# Mutating a nanobody against a DUF4087 protein

The surface this nanobody covers is mostly loops, with a few strands among them. It combines a patch of aromatic and aliphatic side chains with exposed backbone, polar amides and arginines. It belongs to our target, a DUF4087 domain-containing protein from Gammaproteobacteria. All the complexes here are computer models, and every binding outcome is a prediction drawn from them, not a measurement.

The target: ALPAYSAQKVERRCGWFENPTPANVTLTDRDGTWEIATQGGYQANGDWPQLKPDQWIRTNRNYGYSCGCMTATADSDINRLDNLTKAVARPLAACRSDPALTEPEHPLASMSSAKSV

The starting nanobody: QVKLEESGGGSVQTGGSLRLTCAASGRTYMFPAMGWFRQAPGKEREFVSGIARNRDDTGYADSVKGRFTISRDNAKNTVDLQMNSLKPEDTAIYYCAASGSIRISTDPEDWDYWGQGTQVTVSS

Numbering is sequential along each chain, with no antibody scheme applied. Mutations are always in the binder, and each design is compared with its parent, the best design so far.

## Y29N and G100W

What happens when CDR1 loses a ring and CDR3 gains one? Binder Y29 rests on target A23, Q39 and G40, while G100 makes a backbone hydrogen bond with target A23.

Predicted binding is essentially unchanged, so the parent stays. N29 finds no steady partner. W100 keeps the backbone bond and lies against target P22, A23 and Y63, but binder D112 loses its bond to Y63. Gains and losses may cancel.

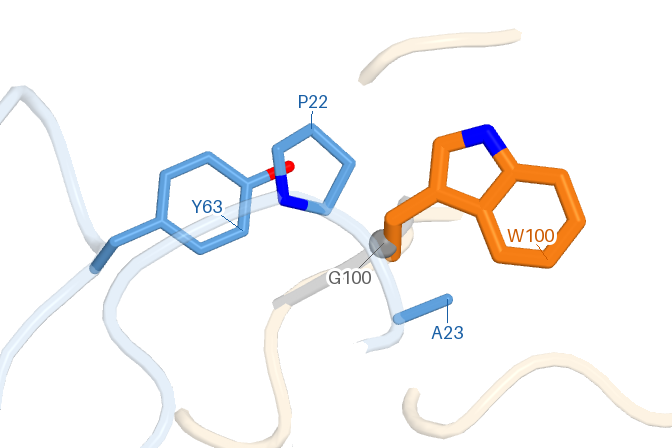
G100W near target P22, A23 and Y63, with the old side chain gray, the new one orange and target residues blue. These views use one predicted model apiece and draw its polar contacts as dashes; the text follows the consensus of the predictions, so the two can differ.

## I102F and R103I

Does the hydrophobic patch suit a greasier CDR3? Binder I102 sits among target F17, N19, W48, L51 and W56, and R103 lies along target L51, P53, W56 and N62.

The predicted effect is negative. F102 reaches target V25 but leaves F17, and I103 lets go of P53. The ring may be too bulky to sit where isoleucine does, though either mutation could be responsible.

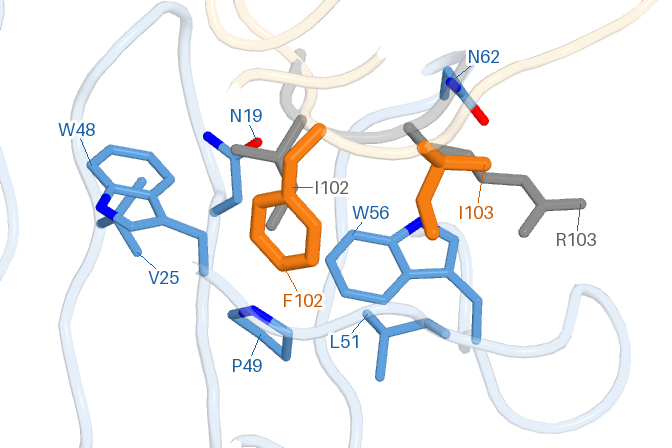
I102F and R103I with target N19, V25, W48, L51, W56 and N62.

## D110E and D112P

How adaptable are CDR3's aspartates? Binder D110 touches target N62, while D112 forms a salt bridge with target R61 and a hydrogen bond with Y63.

Predicted binding is sharply reduced, and the model cannot place the nanobody with confidence. Proline can make neither of D112's side-chain bonds and restricts the backbone, a plausible cause, although D110E may contribute.

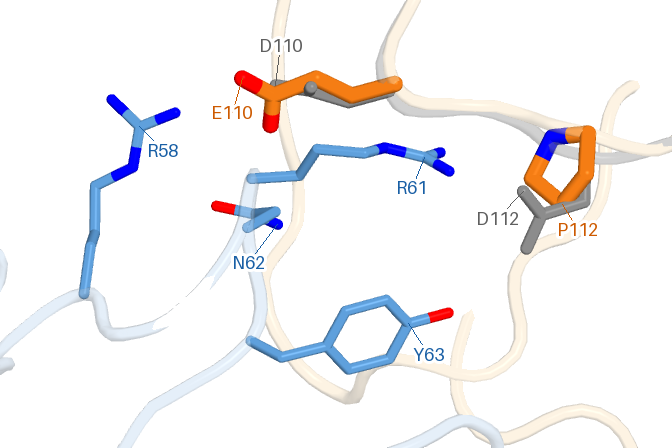
D110E and D112P, laid onto the parent's pose, near target R58, R61, N62 and Y63.

## R53G and S105N

What if CDR2 gives up an arginine? Binder R53 lies against target W48 and hydrogen bonds to the backbone of A44. S105, in CDR3, only grazes target N62.

This design is far inferior by the score. G53 loses the bond and nearly all contact with W48, while N105 settles against N62. Removing a side chain that provides both packing and polar contact probably explains much of the drop.

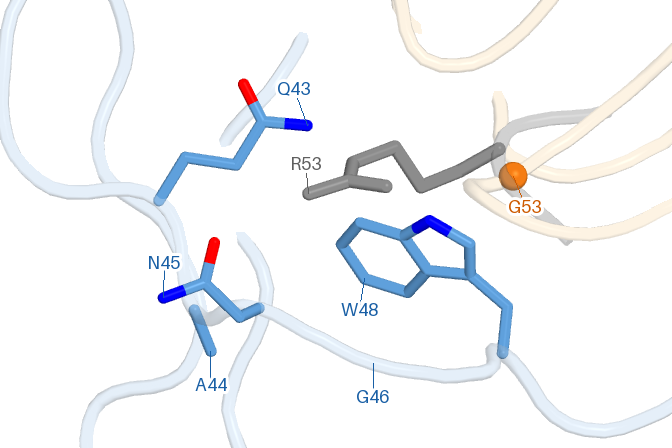
R53G beside target Q43, A44, G46 and W48.

## R53K and S105D

Can lysine stand in for arginine? Binder R53, with its contacts to target A44 and W48, now keeps its charge, while S105, at the edge of target N62, becomes acidic.

Predicted binding is reduced. Yet K53 retains both contacts, and D105 touches N62 and forms a salt bridge with target R58. Binder R103 loses its packing against N62, but the contacts offer no clear explanation.

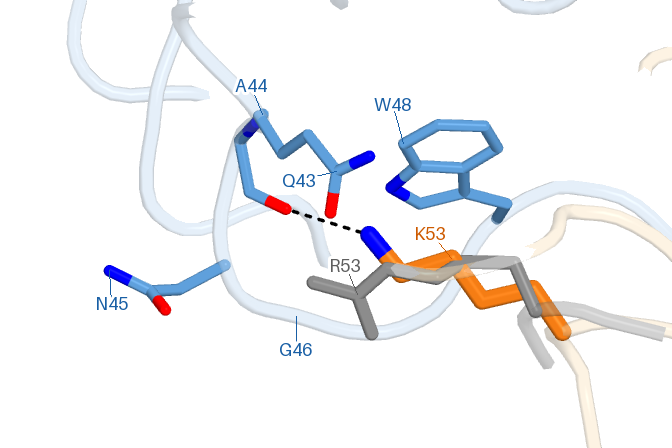
R53K beside target Q43, A44, G46 and W48.

## S99A and D112E

What does a longer acid do near target Y63? Binder S99 just brushes that tyrosine, while D112 hydrogen bonds to it and pairs with target R61.

Predicted binding is improved, and this design becomes the parent. A99 has no steady contact. E112 keeps the Y63 bond without the salt bridge, and binder S101 gains a backbone bond to Y63, though several packing contacts disappear. CDR3 may sit more comfortably, but neither mutation can be credited alone.

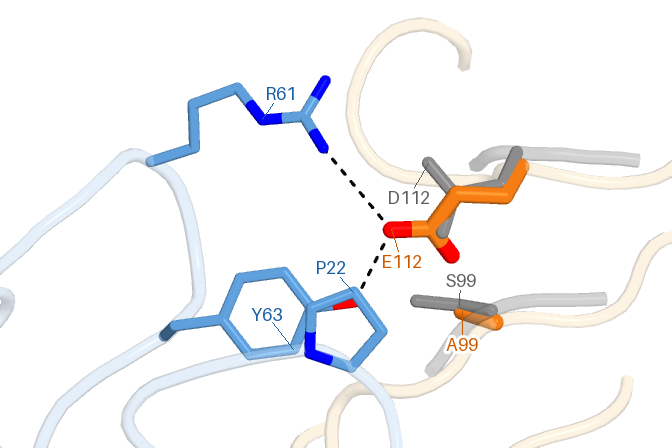
S99A and D112E near target P22, R61 and Y63.

## D57F and R103F

Will two phenylalanines suit the interface? Binder D57 touches target Q50. R103 leans on target L51 and W56 and bonds to N62, close to the like charge of R58.

The pair is predicted to destabilize the complex. F57 still touches Q50, and F103 adds target P53 while removing the charge conflict. However, R103's side-chain bond to N62 goes, as does binder S101's backbone bond to Y63. Those losses may outweigh the added packing.

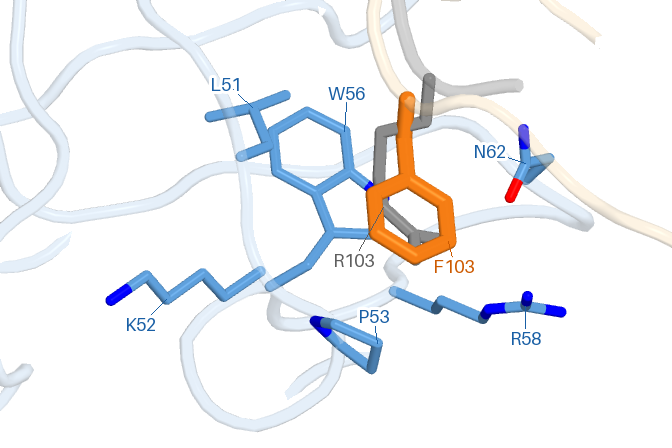
R103F among target L51, P53, W56, R58 and N62.

## N54F and S105W

How do two small polar positions respond to aromatics? Binder N54 hydrogen bonds to the backbone of target W48, and S105 skims target N62.

The predicted effect is strongly negative, with no reliable binding pose. Phenylalanine cannot supply asparagine's hydrogen bond, and either ring might crowd the interface.

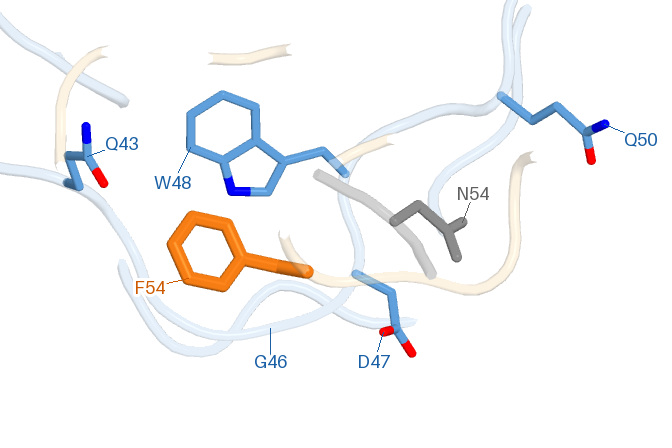
N54F, laid onto the parent's pose, near target Q43, D47, W48 and Q50.

## I104K and E109D

Do CDR3's lighter contacts matter? Binder I104 hardly meets target N62, and E109 bonds to target R61 through its own backbone.

Predicted binding falls steeply, and the docking becomes uncertain. So few contacts do not explain so large a change. One possibility is that these side chains help maintain the loop's shape.

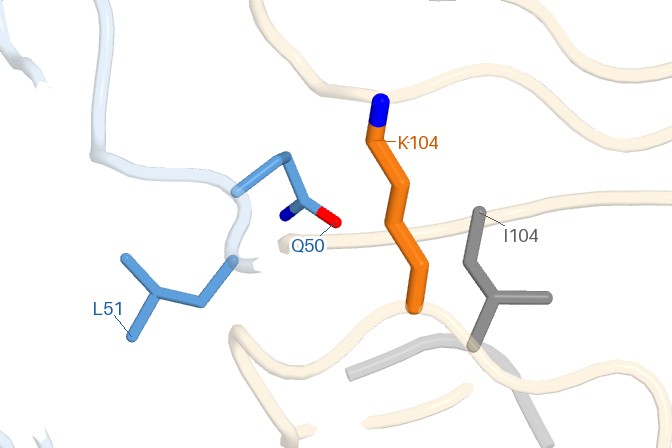
I104K with target Q50 and L51.

## G100I and I102N

What if hydrophobic bulk moves along CDR3? Binder G100 pairs with the backbone of target A23, while I102 occupies the patch around target F17, W48 and L51.

The design is predicted to destabilize the complex severely, and no convincing pose emerges. Putting a polar amide among those nonpolar side chains is the likelier problem, since position 100 has accepted tryptophan, although branched isoleucine could strain the backbone there.

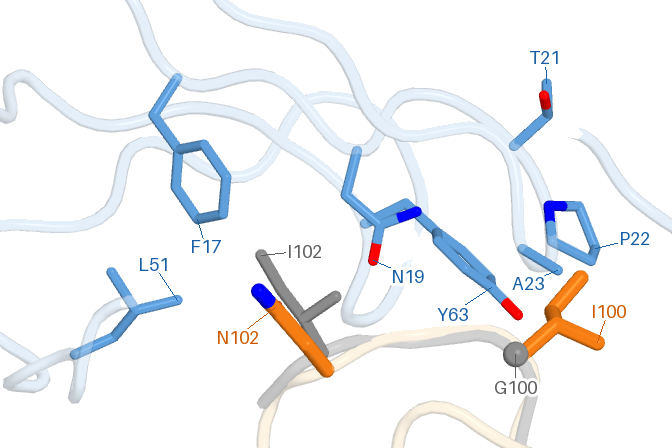
G100I and I102N, laid onto the parent's pose, near target F17, N19, A23, L51 and Y63.

## P32F and D57N

What does a ring do at position 32 of CDR1? Binder P32 touches only target A23. In CDR2, D57, which rests on target Q50, loses its charge.

This design is superior by the score, and both mutations carry forward. F32 spreads across target A23, V25, A37, Q43 and W48, and binder Y29 gains bonds to target Q39 and Q43. N57 makes only faint contact. Covering more nonpolar surface is the probable benefit, though P32F is not tested alone.

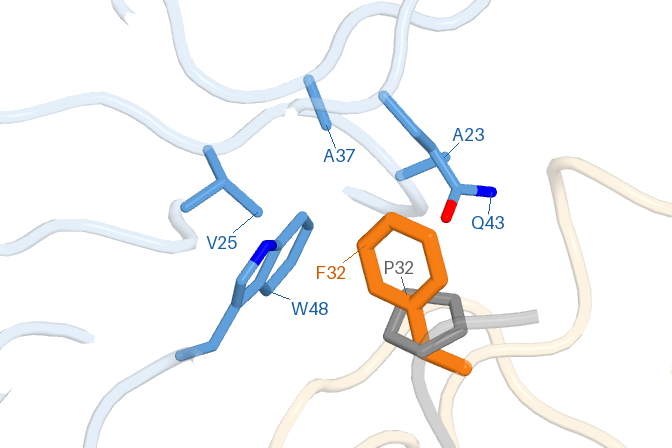
P32F among target A23, V25, A37, Q43 and W48.

## I102W and D110E

How does the patch take to tryptophan? Binder I102 contacts target F17, N19, W48, L51 and W56, while D110 now pairs with target R58 and touches N62.

Predicted binding is greatly reduced. W102 reaches target V25, I36 and P49 but stops packing against N19 and W56, and binder Y29 loses its bond to target Q39. E110 preserves the aspartate's contacts. Excess bulk at 102 may shift the binder, although D110E has now appeared in two poorly rated designs.

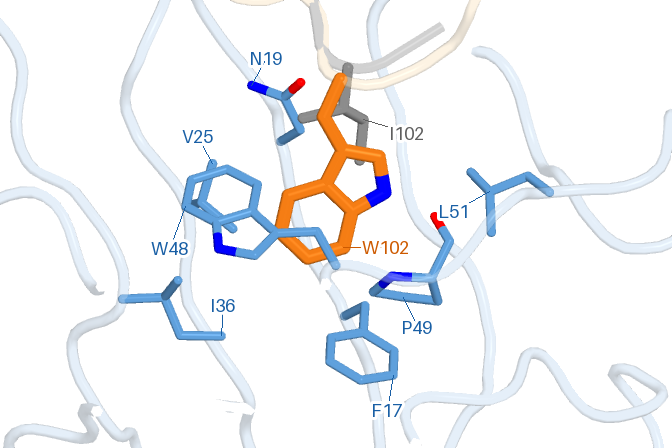
I102W among target F17, N19, V25, I36, W48, P49 and L51.

## Y29S and S101D

What follows from trimming a tyrosine and charging a serine? Binder Y29 touches target Q39 and G41 and bonds to Q39 and Q43. S101 hydrogen bonds to target N62 and sits against Y63.

The predicted effect is about neutral, and the parent stays. S29 keeps only its backbone bond to Q43, while D101 reproduces the serine's contacts. Together with Y29N, this suggests the tyrosine ring is dispensable.

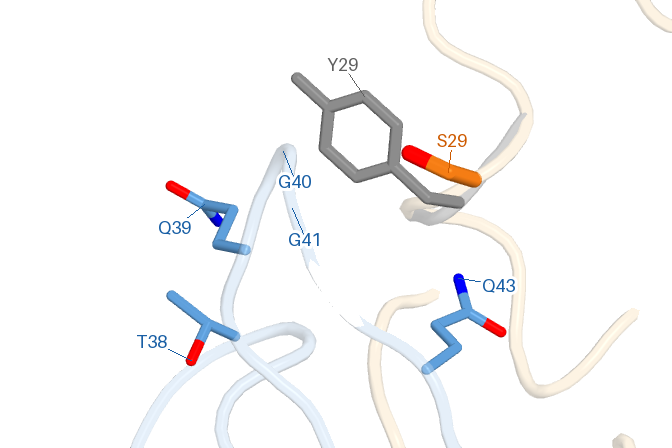
Y29S beside target Q39, G40, G41 and Q43.

## I102V and R103P

What about smaller residues at the middle of CDR3? Binder I102 fills the patch between target F17 and W56, and R103 lies on target L51 and W56 while bonding to N62.

The pair is predicted to stabilize the complex, giving a new parent. V102 keeps every partner except W56, and P103 retains the packing and the backbone bond to N62. Binder F47 and T106 gain contacts with target V117 and K115, respectively. Isoleucine and phenylalanine at 103 come with lower ratings, so proline's rigidity may help, as may valine's compactness.

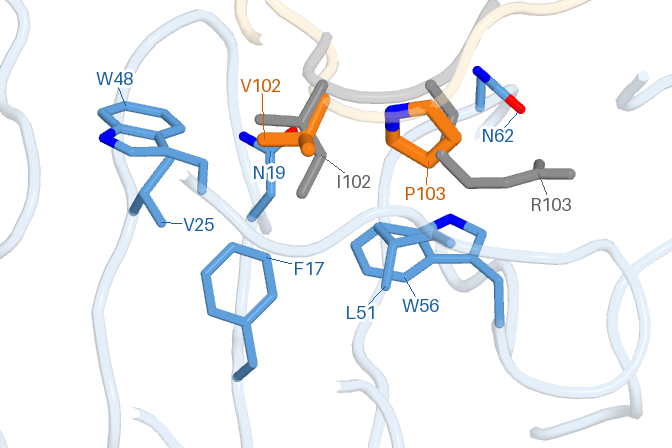
I102V and R103P with target F17, N19, W48, L51, W56 and N62.

## N54I and E112M

Can nonpolar side chains replace two hydrogen bonders? Binder N54 bonds to the backbone of target W48, and E112 bonds to and rests on target Y63.

By the score this design is much inferior, and its placement is unreliable. Neither replacement is suited to making the original bond. Given the designs containing N54F and D112P, both positions plausibly need polar groups.

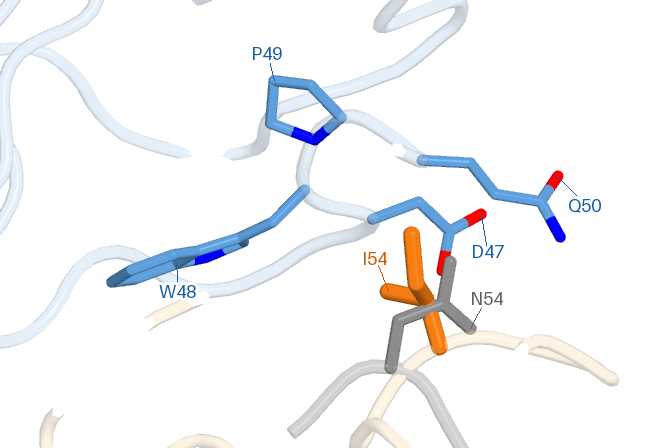
N54I, laid onto the parent's pose, near target D47, W48, P49 and Q50.

## M30Q and S101V

What if one position turns polar and another nonpolar? Binder M30 touches target Q39, while S101 nestles against target N62 and Y63 and hydrogen bonds to N62.

The predicted effect is negative. Q30 shifts to target Q43, and V101 keeps the packing but cannot make the bond. Binder G100 also loses its bond to target Y63. The missing hydroxyl is a reasonable suspect, since aspartate keeps the N62 bond and is tolerated.

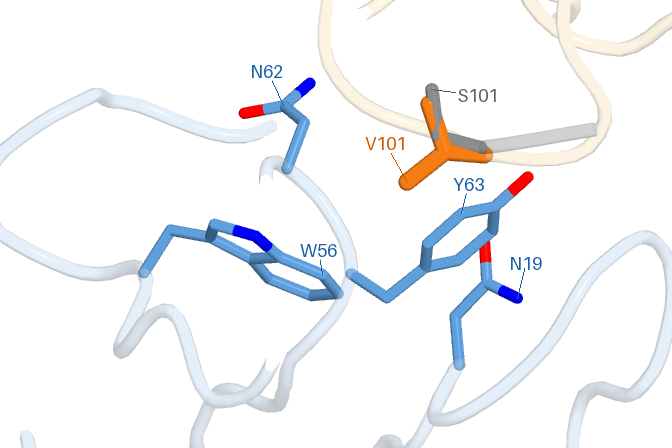
S101V near target N19, W56, N62 and Y63.

## N57K and S101E

How do longer, charged side chains fare? Binder N57 rests on target Q50, and S101 is tucked against target N62 and Y63.

Predicted binding is heavily reduced, leaving no trustworthy pose. Because aspartate is accepted at 101, glutamate's length seems a likelier problem than its charge. The lysine may also be responsible.

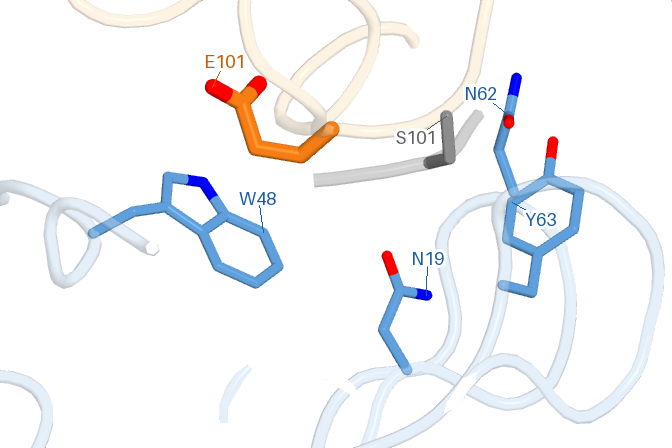
S101E, laid onto the parent's pose, near target N19, W48, N62 and Y63.

## What this target wants from a binder

The best design carries P32F, D57N, S99A, I102V, R103P and D112E. Its predicted binding is greatly improved over the start, and its interface is modeled with confidence.

The final nanobody: QVKLEESGGGSVQTGGSLRLTCAASGRTYMFFAMGWFRQAPGKEREFVSGIARNRDNTGYADSVKGRFTISRDNAKNTVDLQMNSLKPEDTAIYYCAAAGSVPISTDPEDWEYWGQGTQVTVSS

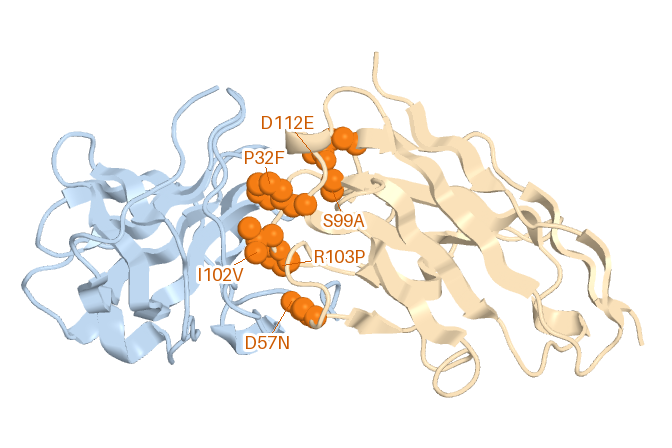
The whole final complex, with the target pale blue, the binder pale orange and the side chains that differ from the start as orange spheres.

Every design changes two residues, so lessons about single positions remain inferences. The predictions favor a compact nonpolar center: valine at binder position 102 against target F17, W48 and L51, and proline at 103 against L51 and W56. Aromatic bulk suits binder position 32, where phenylalanine covers target A23, V25 and W48.

Around that center, they favor well-placed polar groups. Binder R53 and N54 hold the target backbone at A44 and W48, a short hydrogen bonder at 101 engages target N62, D110 pairs with target R58, and E112 meets target Y63. Binder position 29 looks forgiving.

The predictions argue against aromatic or polar residues at 102, nonpolar ones at 54 and 112, and long side chains at 101. Designs that replace R53, I104, S105, E109 or D110 also rate lower. Extra contacts alone are a poor guide, since several designs gain them while predicted binding falls.